# Substitutions in an antibody Fv against IscA

The target is the iron-binding protein IscA from Pseudomonadota: MTVKLTESAAHRVASYLQKRGHGVGLRVGVKKTGCSGYAYQLDYADQVEDGDVVFEDRGVKLIVDNSSLPFVDGTEVDFVKDGLNEAFRFRNPNAKGECGCGESFNV

The starting Fv, numbered sequentially along each chain: VH: QVQLVQSGAEVKKPGSSVKVSCKASGYTFTDYPLHWVRQAPGQGLEWIGVIDPELGGAAYNQKFKGRATITADKSTSTAYMELSSLRSEDTAVYYCARIDDSKYSDTYGFDVWGQGTLVTVSS VL: QIQLTQSPSSLSASVGDRVTITCSASSSVKSIYWYQQKPGKAPKAWIYKTSNLESGVPSRFSGSGSGTDYTLTISSLQPEDFATYYCQQLRYLPFTFGGGTKVEIK

Predicted starting complex, target first:
Amino acid sequence: MTVKLTESAAHRVASYLQKRGHGVGLRVGVKKTGCSGYAYQLDYADQVEDGDVVFEDRGVKLIVDNSSLPFVDGTEVDFVKDGLNEAFRFRNPNAKGECGCGESFNV
Amino acid sequence: QVQLVQSGAEVKKPGSSVKVSCKASGYTFTDYPLHWVRQAPGQGLEWIGVIDPELGGAAYNQKFKGRATITADKSTSTAYMELSSLRSEDTAVYYCARIDDSKYSDTYGFDVWGQGTLVTVSS
Amino acid sequence: QIQLTQSPSSLSASVGDRVTITCSASSSVKSIYWYQQKPGKAPKAWIYKTSNLESGVPSRFSGSGSGTDYTLTISSLQPEDFATYYCQQLRYLPFTFGGGTKVEIK
């Protein structure tokens, strides 16, 4: 069971947390949508809560609540610059049941 | 009131597969992830994996990835765990269990367990 | 993965004795969960988040600890406390359990 970061994503998270001056890692979660799908959510976490599961990859803590666990196995988080736009992107080769909300995220 | 009721004991030969069922009642099946845990005779407990019953997402202990398949049927409130390529070391009682988690970071651990299903693998 | 080492693996004590079971984690897990299991039965949730008793658990039970070192204590052992006790961590996957501590009365 793994949640992974590309080198680009790990660098972005580490850089942001250093600039922010606080925070322990990146929270990765899912929000279920009204069309029986889900969207990944990212947030910077200031602490790990009791219901959280922790992964570490490339020196970054990835924090996932219990209800999100079934959806994060095999997920890779990337950070992509596309012209002037910068965004985190999610890849999960095991993903099923998308409903038009596929690569949407809330970061 | 909340119950997890599992299928009966099974005797299997090495190399075959087993599928254990777990029927939930007394709560909304799709609201809680459902976990599978096993216990070899006289041994401790070992986590196998978890499923989200609403959308069917599943995650596995790496030890069982490739051999274990966890599924759920919303219409019958029933989860299944299938283990393939059975070996004598897979002889164990298999449990389904629910974690009662909290949106506010409280976790009560595995608060509801099925009664267990003995799977015996022997030639 | 996180190893949880319980000590002792078994113990025998008299009714009324104070009993302490330890659970040592290979890395910090912040909280430990405890389960009681009687022969032929599924485990029962007993203590959650290190020190909180599940509903119906007698007040003679207590849990404590932090980081890597945790304990379950029975202040005055009763005959119905005969069981195997398991610690568990829910911080890192795979979730792992301790090897168990069998408590025998006498």

All structures and binding outcomes here are computed, not measured.

1. Is the heavy L55V mutant a weaker or stronger partner for IscA? Prediction: much weaker. Heavy L55, in CDR-H2, nestles against target K32, S36, G37, Y38 and F71. With valine there, the complex cannot be modelled reliably. Valine is also hydrophobic, but it is shorter and branches next to the backbone, so it probably cannot fill the same space. The starting Fv remains the working design.

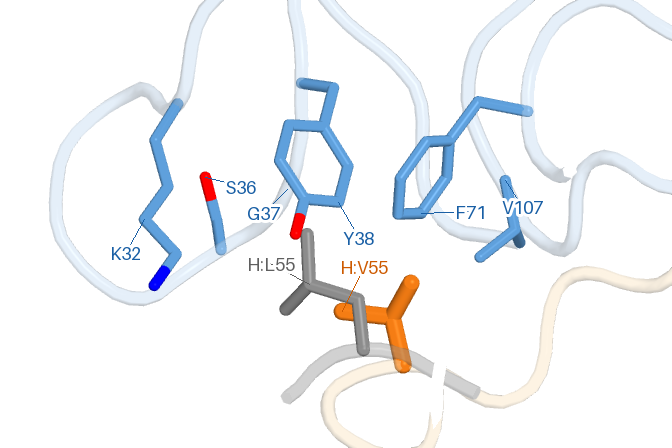
Heavy L55V, with the old side chain in gray, the new one in orange, and target K32, S36, G37, Y38, F71 and V107 in blue. Only one of the repeated predictions is pictured each time, with dashes for its possible hydrogen bonds; the description keeps to bonds found in a majority of the models.

2. Up, down or flat: where does binding go after heavy D106P? Prediction: up. The aspartate in CDR-H3 sits close to target D50, putting two negative charges side by side. Proline is neutral and makes no lasting contact with IscA, so the gain most likely comes from relieving that repulsion. Heavy D106P joins the working design.

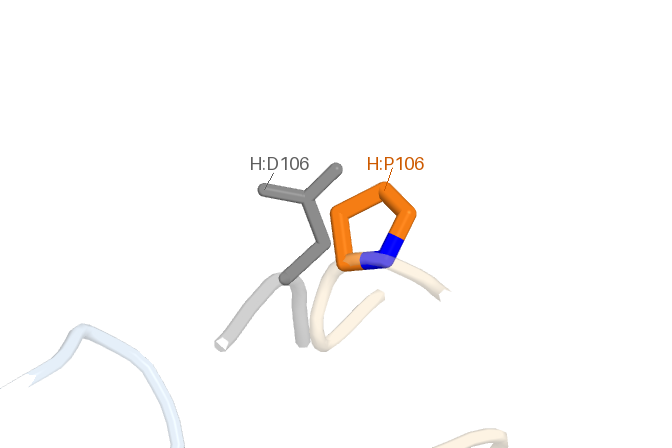
Heavy D106P, with no target residue near enough to be drawn.

3. Might light L93V make this Fv a weaker binder? Prediction: not weaker; stronger, in fact. In the working design, this CDR-L3 leucine rests on target V53 and F55. Valine keeps both and also meets target M1 and L69, while heavy A59 gains contact with target P70. A smaller residue touching more of the target suggests that it lets the two surfaces settle closer together. Light L93V is carried forward.

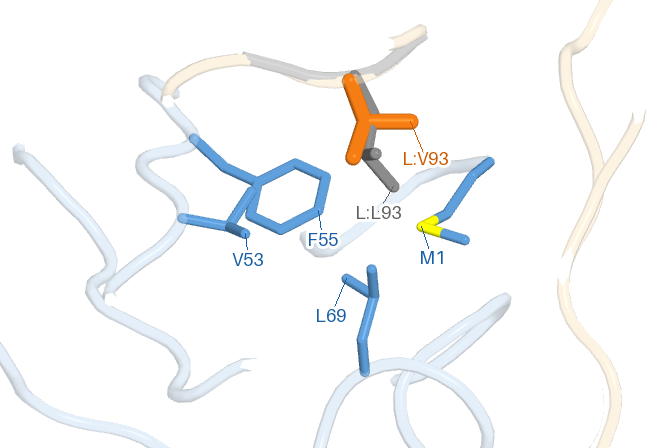
Light L93V among target M1, V53, F55 and L69.

4. Does heavy E54A weaken binding? Prediction: yes, severely. Heavy E54, in CDR-H2, lies against target K32 and forms a salt bridge with it. Alanine has neither the charge nor the reach, and holds no contact. Heavy L55 also loses touch with target S36, and light V93 with target V53, so the charge pair may help seat the wider interface. The glutamate stays.

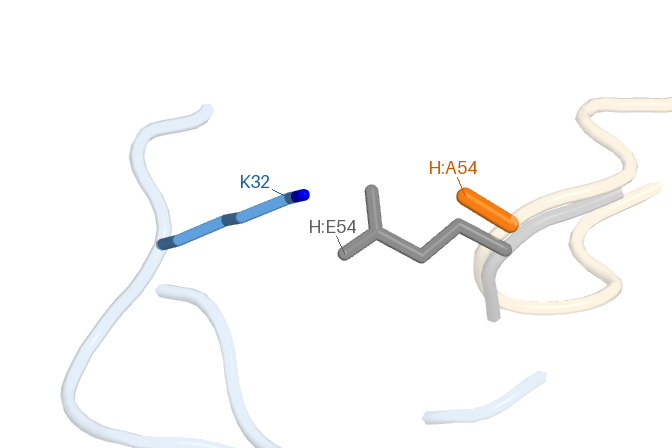
Heavy E54A beside target K32.

5. Is the heavy Y104F mutant a weaker or stronger partner? Prediction: weaker, it appears. The substitution removes only a hydroxyl from a CDR-H3 ring, and neither residue is in steady contact with IscA. The contacts therefore do not explain the loss, although the hydroxyl might help the loop hold its shape. The working design keeps tyrosine.

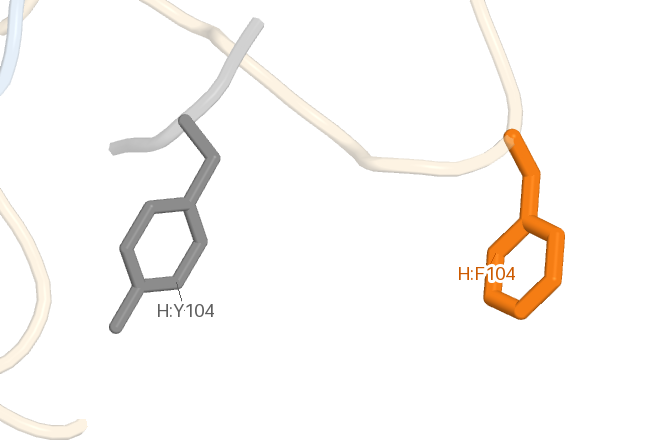
Heavy Y104F, with the old binder laid onto the new pose and no target residue close enough to show.

6. After light S31E, is binding up, down or flat? Prediction: down. Light S31, in CDR-L1, has no regular partner on the target. Glutamate extends farther and brings a negative charge near target D50. This probably recreates the kind of repulsion that heavy D106P removes, now from the other chain. The serine is retained.

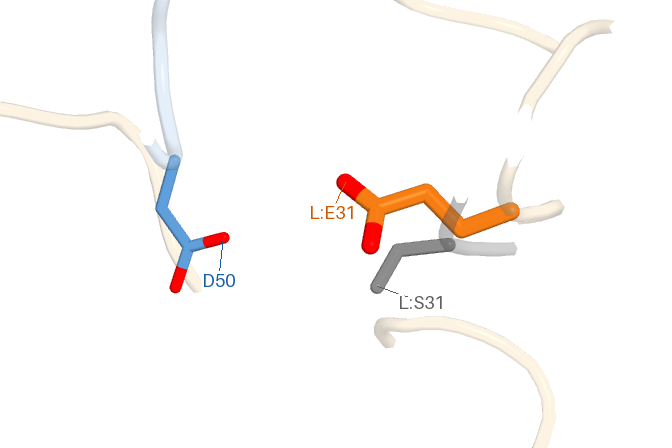
Light S31E near target D50.

7. Would heavy L55F make the Fv a weaker binder? Prediction: yes, far weaker. The working design's leucine contacts target K32, S36, Y38 and F71. Phenylalanine keeps K32 and F71 but trades S36 and Y38 for G37. Nearby, heavy D52 loses its salt bridge to target K32, and heavy A59 comes away from target P70. The ring seems too bulky to fit without disturbing its neighbours. Since valine also fares badly, this site appears to select for shape as well as hydrophobicity, and leucine stays.

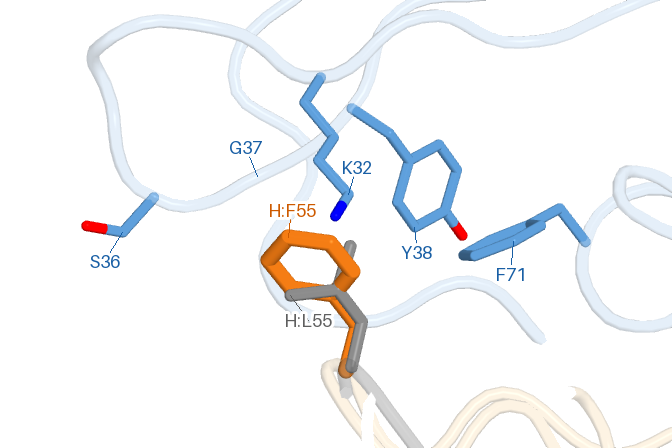
Heavy L55F with target K32, S36, G37, Y38 and F71.

8. Does light Y92F weaken binding? Prediction: no, binding looks unaffected. Tyrosine and phenylalanine both lean on target V54 from this CDR-L3 position, which suggests that the ring does the work and the hydroxyl adds little. The same swap is costly at heavy position 104, a reminder that how conservative a substitution is depends on where it sits. The working design keeps light Y92.

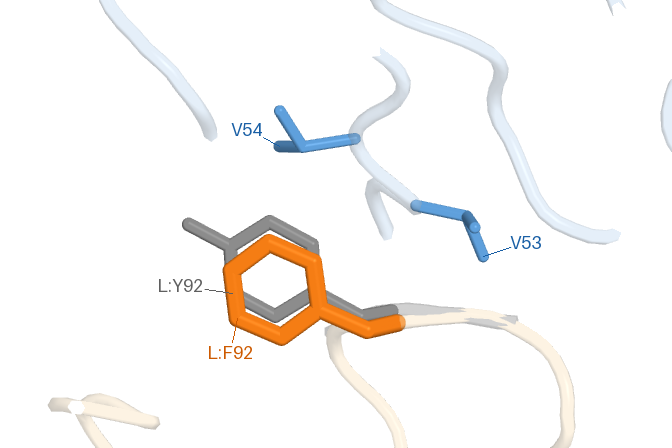
Light Y92F next to target V53 and V54.

9. Is the light R91K mutant a weaker or stronger partner for IscA? Prediction: weaker. Light R91, in CDR-L3, lies against target V48 and V54, hydrogen-bonds to the backbone of target E49 and D52, and pairs its own backbone with that of V54. Lysine keeps all of this and adds a hydrogen bond to the backbone of target D50, so the contacts alone do not account for the drop. Arginine's flat guanidinium group may simply offer better bonding geometry. Arginine stays.

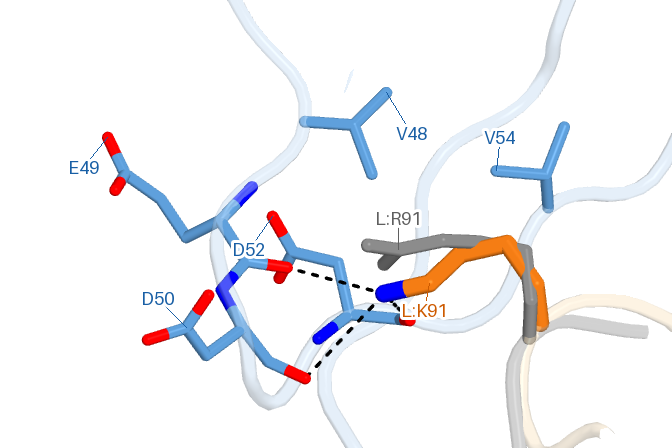
Light R91K with target V48, E49, D50, D52 and V54.

10. Up, down or flat: what does light R91S do to binding? Prediction: down. Serine preserves only the backbone pairing with target V54, giving up arginine's packing and its hydrogen bonds to target E49 and D52. Heavy A58 loses its backbone bond to target P70, and light V93 its contact with target V53. Light K30 and S31 pick up contacts with target D50, but these apparently cannot replace the long side chain. The mutant is set aside.

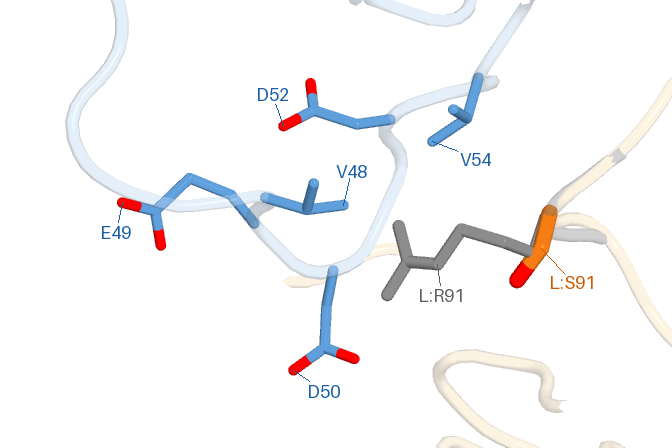
Light R91S facing target V48, E49, D50, D52 and V54.

11. Might light F95N leave the Fv a weaker binder? Prediction: yes, a much weaker one. Light F95, in CDR-L3, presses on target V53 and L69, a hydrophobic patch shared between a strand and a helix. The asparagine mutant yields no trustworthy bound arrangement. A small polar amide is presumably a poor match for the surface that the ring covers, and phenylalanine is kept.

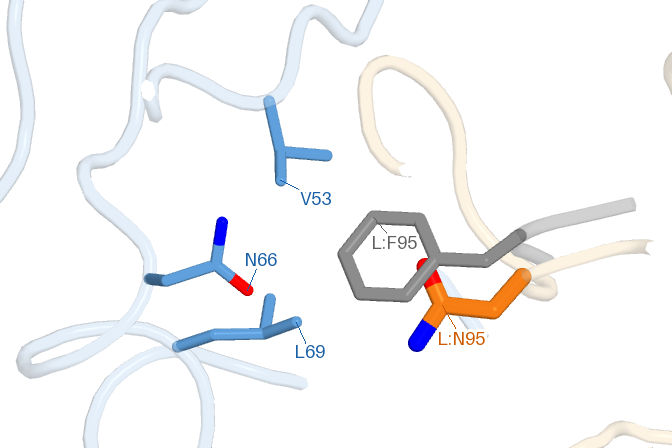
Light F95N with target V53, N66 and L69.

12. Does light F95Y weaken binding? Prediction: yes, sharply. Tyrosine retains the ring that meets target V53 and L69 in the working design, yet the Fv again cannot be placed on IscA with confidence. The added hydroxyl may lack room, or be buried without a hydrogen-bond partner. Together with the asparagine mutant, this points to a snug, nonpolar site. Light F95 stays.

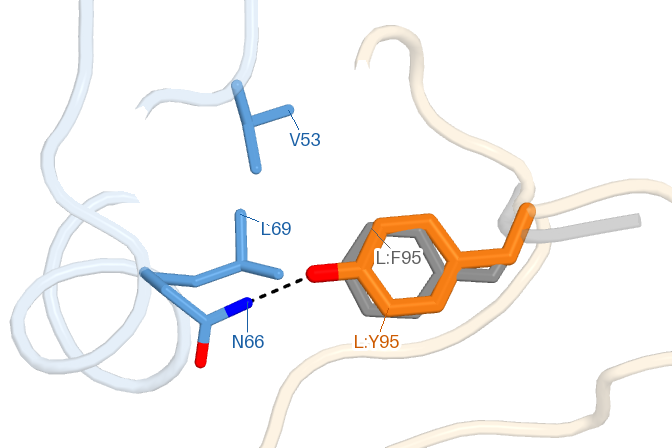
Light F95Y beside target V53, N66 and L69.

13. Is the heavy P106T mutant a weaker or stronger partner? Prediction: apparently neither. Proline and threonine each only graze target D50. Because threonine does about as well without proline's rigid ring, the earlier gain at this position probably reflects losing the negative charge more than stiffening CDR-H3. Proline remains in the working design.

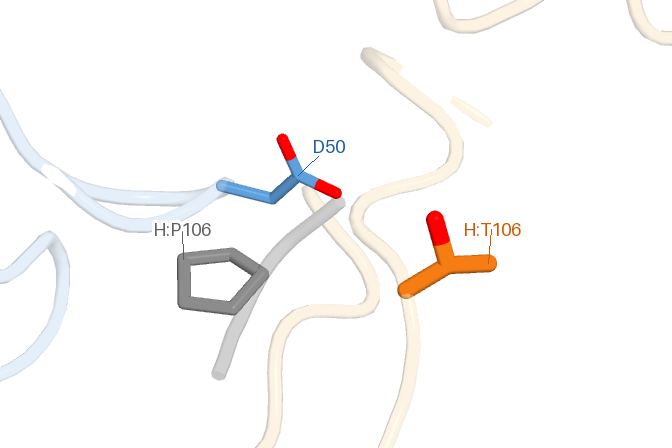
Heavy P106T near target D50, with the old binder laid onto the new pose.

14. Does binding go up, down or stay flat with heavy P33E? Prediction: down, by a wide margin. Heavy P33, in CDR-H1, just brushes N66 and S67 in a target helix, and the glutamate mutant has no dependable modelled complex. Such light contact hardly explains so large a loss. Glutamate may force a charge into a cramped space, or proline may be needed to shape the loop. The proline is kept.

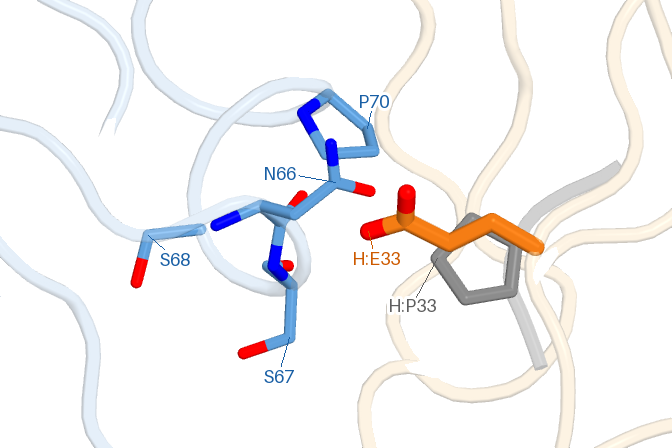
Heavy P33E laid onto the earlier design's pose, with target N66, S67, S68 and P70.

15. Would heavy A58F make this a weaker binder of IscA? Prediction: yes, weaker. This CDR-H2 residue forms a backbone-to-backbone hydrogen bond with target P70, and phenylalanine preserves it. The losses lie elsewhere: heavy A59 leaves target P70, heavy K65 drops its salt bridge to target D73, and light V93 parts from target V53. Making room for the ring plausibly shifts the Fv on its target. Alanine stays.

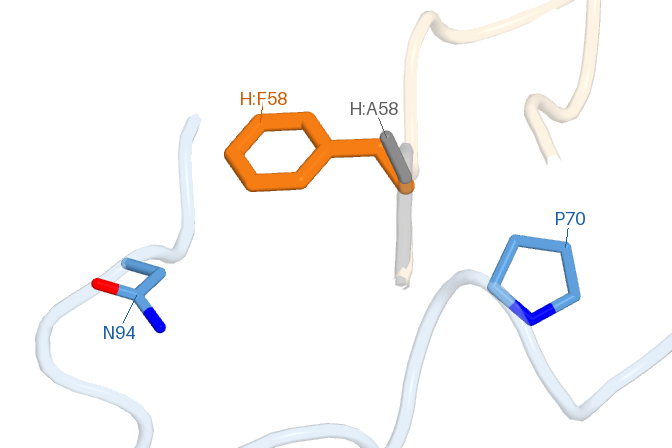
Heavy A58F with target P70 and N94.

16. Does heavy I99R weaken binding? Prediction: no, it strengthens it. The CDR-H3 isoleucine scarcely reaches target N66, whereas the longer arginine rests against it. More of the loop engages too: heavy D101 gains a hydrogen bond to target N66, and heavy Y108 settles on target D50 and G51. A long, positively charged side chain probably suits this polar, acidic region, though no new salt bridge appears and the benefit may come partly through those neighbours. Heavy I99R enters the working design.

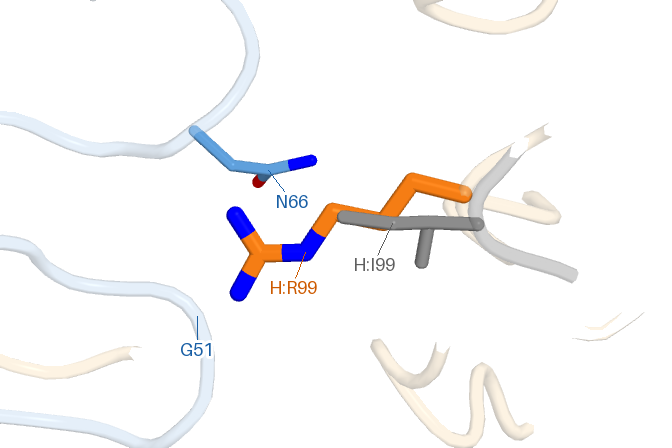
Heavy I99R with target G51 and N66.

17. Is the heavy Y108G mutant a weaker or stronger partner? Prediction: weaker, it appears. Heavy Y108, in CDR-H3, now spreads across target D50, G51 and N66. Glycine has no side chain and keeps none of these contacts. Heavy T107 moves against target D50, but that seems too little to replace the ring, and glycine may also loosen the loop. The tyrosine is retained.

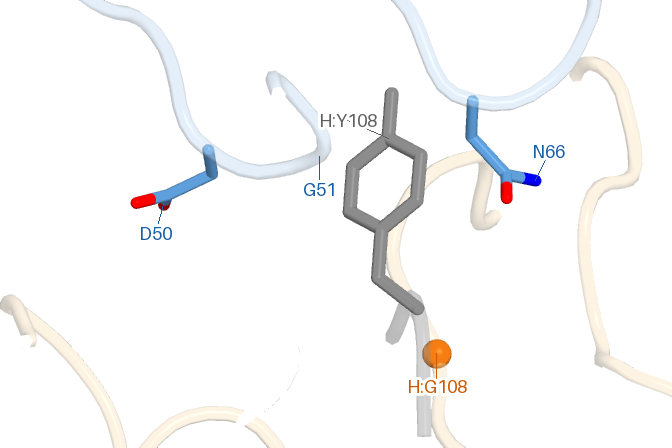
Heavy Y108G beside target D50, G51 and N66.

18. Up, down or flat: how does binding respond to light K49T? Prediction: steeply down. Light K49, in CDR-L2, lies along target D50 and forms a salt bridge with it, while the short, neutral threonine makes only glancing contact. CDR-H3 rearranges as well, with heavy T107 replacing heavy Y108 against target D50 and G51. The missing charge pair is the likeliest cause, consistent with how poorly acidic residues fare near D50. The lysine stays.

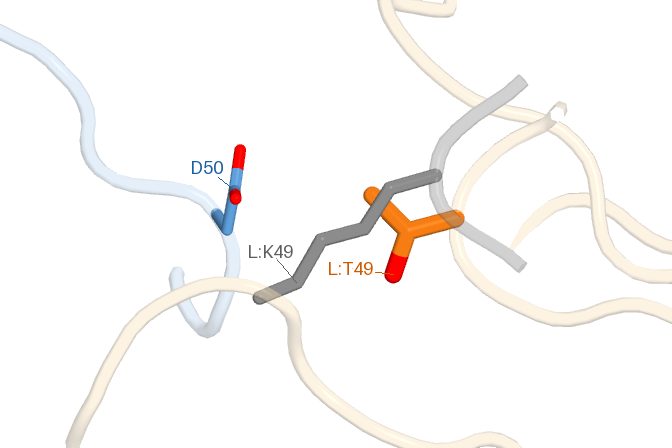
Light K49T next to target D50.

The best design overall combines heavy I99R/D106P with light L93V. It is predicted to bind far better than the starting Fv, and its interface is modelled with confidence.

Its sequence is: VH: QVQLVQSGAEVKKPGSSVKVSCKASGYTFTDYPLHWVRQAPGQGLEWIGVIDPELGGAAYNQKFKGRATITADKSTSTAYMELSSLRSEDTAVYYCARRDDSKYSPTYGFDVWGQGTLVTVSS VL: QIQLTQSPSSLSASVGDRVTITCSASSSVKSIYWYQQKPGKAPKAWIYKTSNLESGVPSRFSGSGSGTDYTLTISSLQPEDFATYYCQQLRYVPFTFGGGTKVEIK

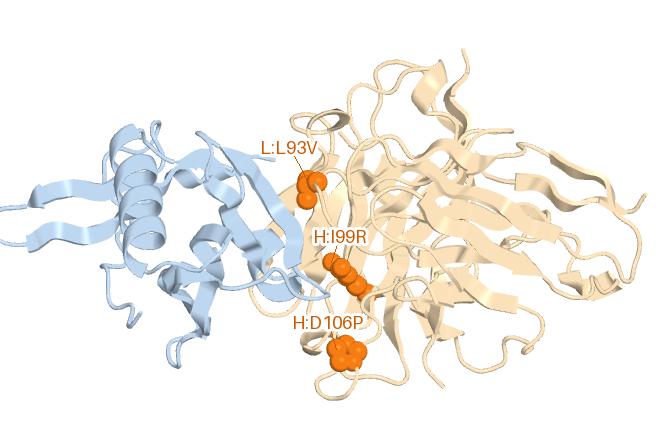
The whole final complex, with IscA in pale blue, the Fv in pale orange, and the side chains of heavy R99, heavy P106 and light V93 as orange spheres.

What does IscA want from a binder? The predictions first favor complementary charge. Target K32 calls for acidic partners, supplied by heavy D52 and E54. The acidic loop around target D50 calls for basic ones: lysine at light 49 for the salt bridge, and arginine at light 91 to hold the loop's backbone, where neither lysine nor serine does as well. Negative charge is best kept away from that loop, at both heavy 106 and light 31. Proline and threonine serve about equally at heavy 106.

They also favor closely fitted hydrophobic side chains: leucine at heavy 55 against target Y38 and F71, and valine at light 93 with phenylalanine at light 95 over target V53 and L69. Light 92 accepts either tyrosine or phenylalanine. Around target N66, the preferred arrangement is arginine at heavy 99 alongside the tyrosine ring at heavy 108.

Finally, the predictions argue against a shorter or bulkier residue at heavy 55, a polar group at light 95, and a large ring at heavy 58. They also favor keeping heavy P33 and Y104, so a residue with little or no target contact should not be assumed free to change.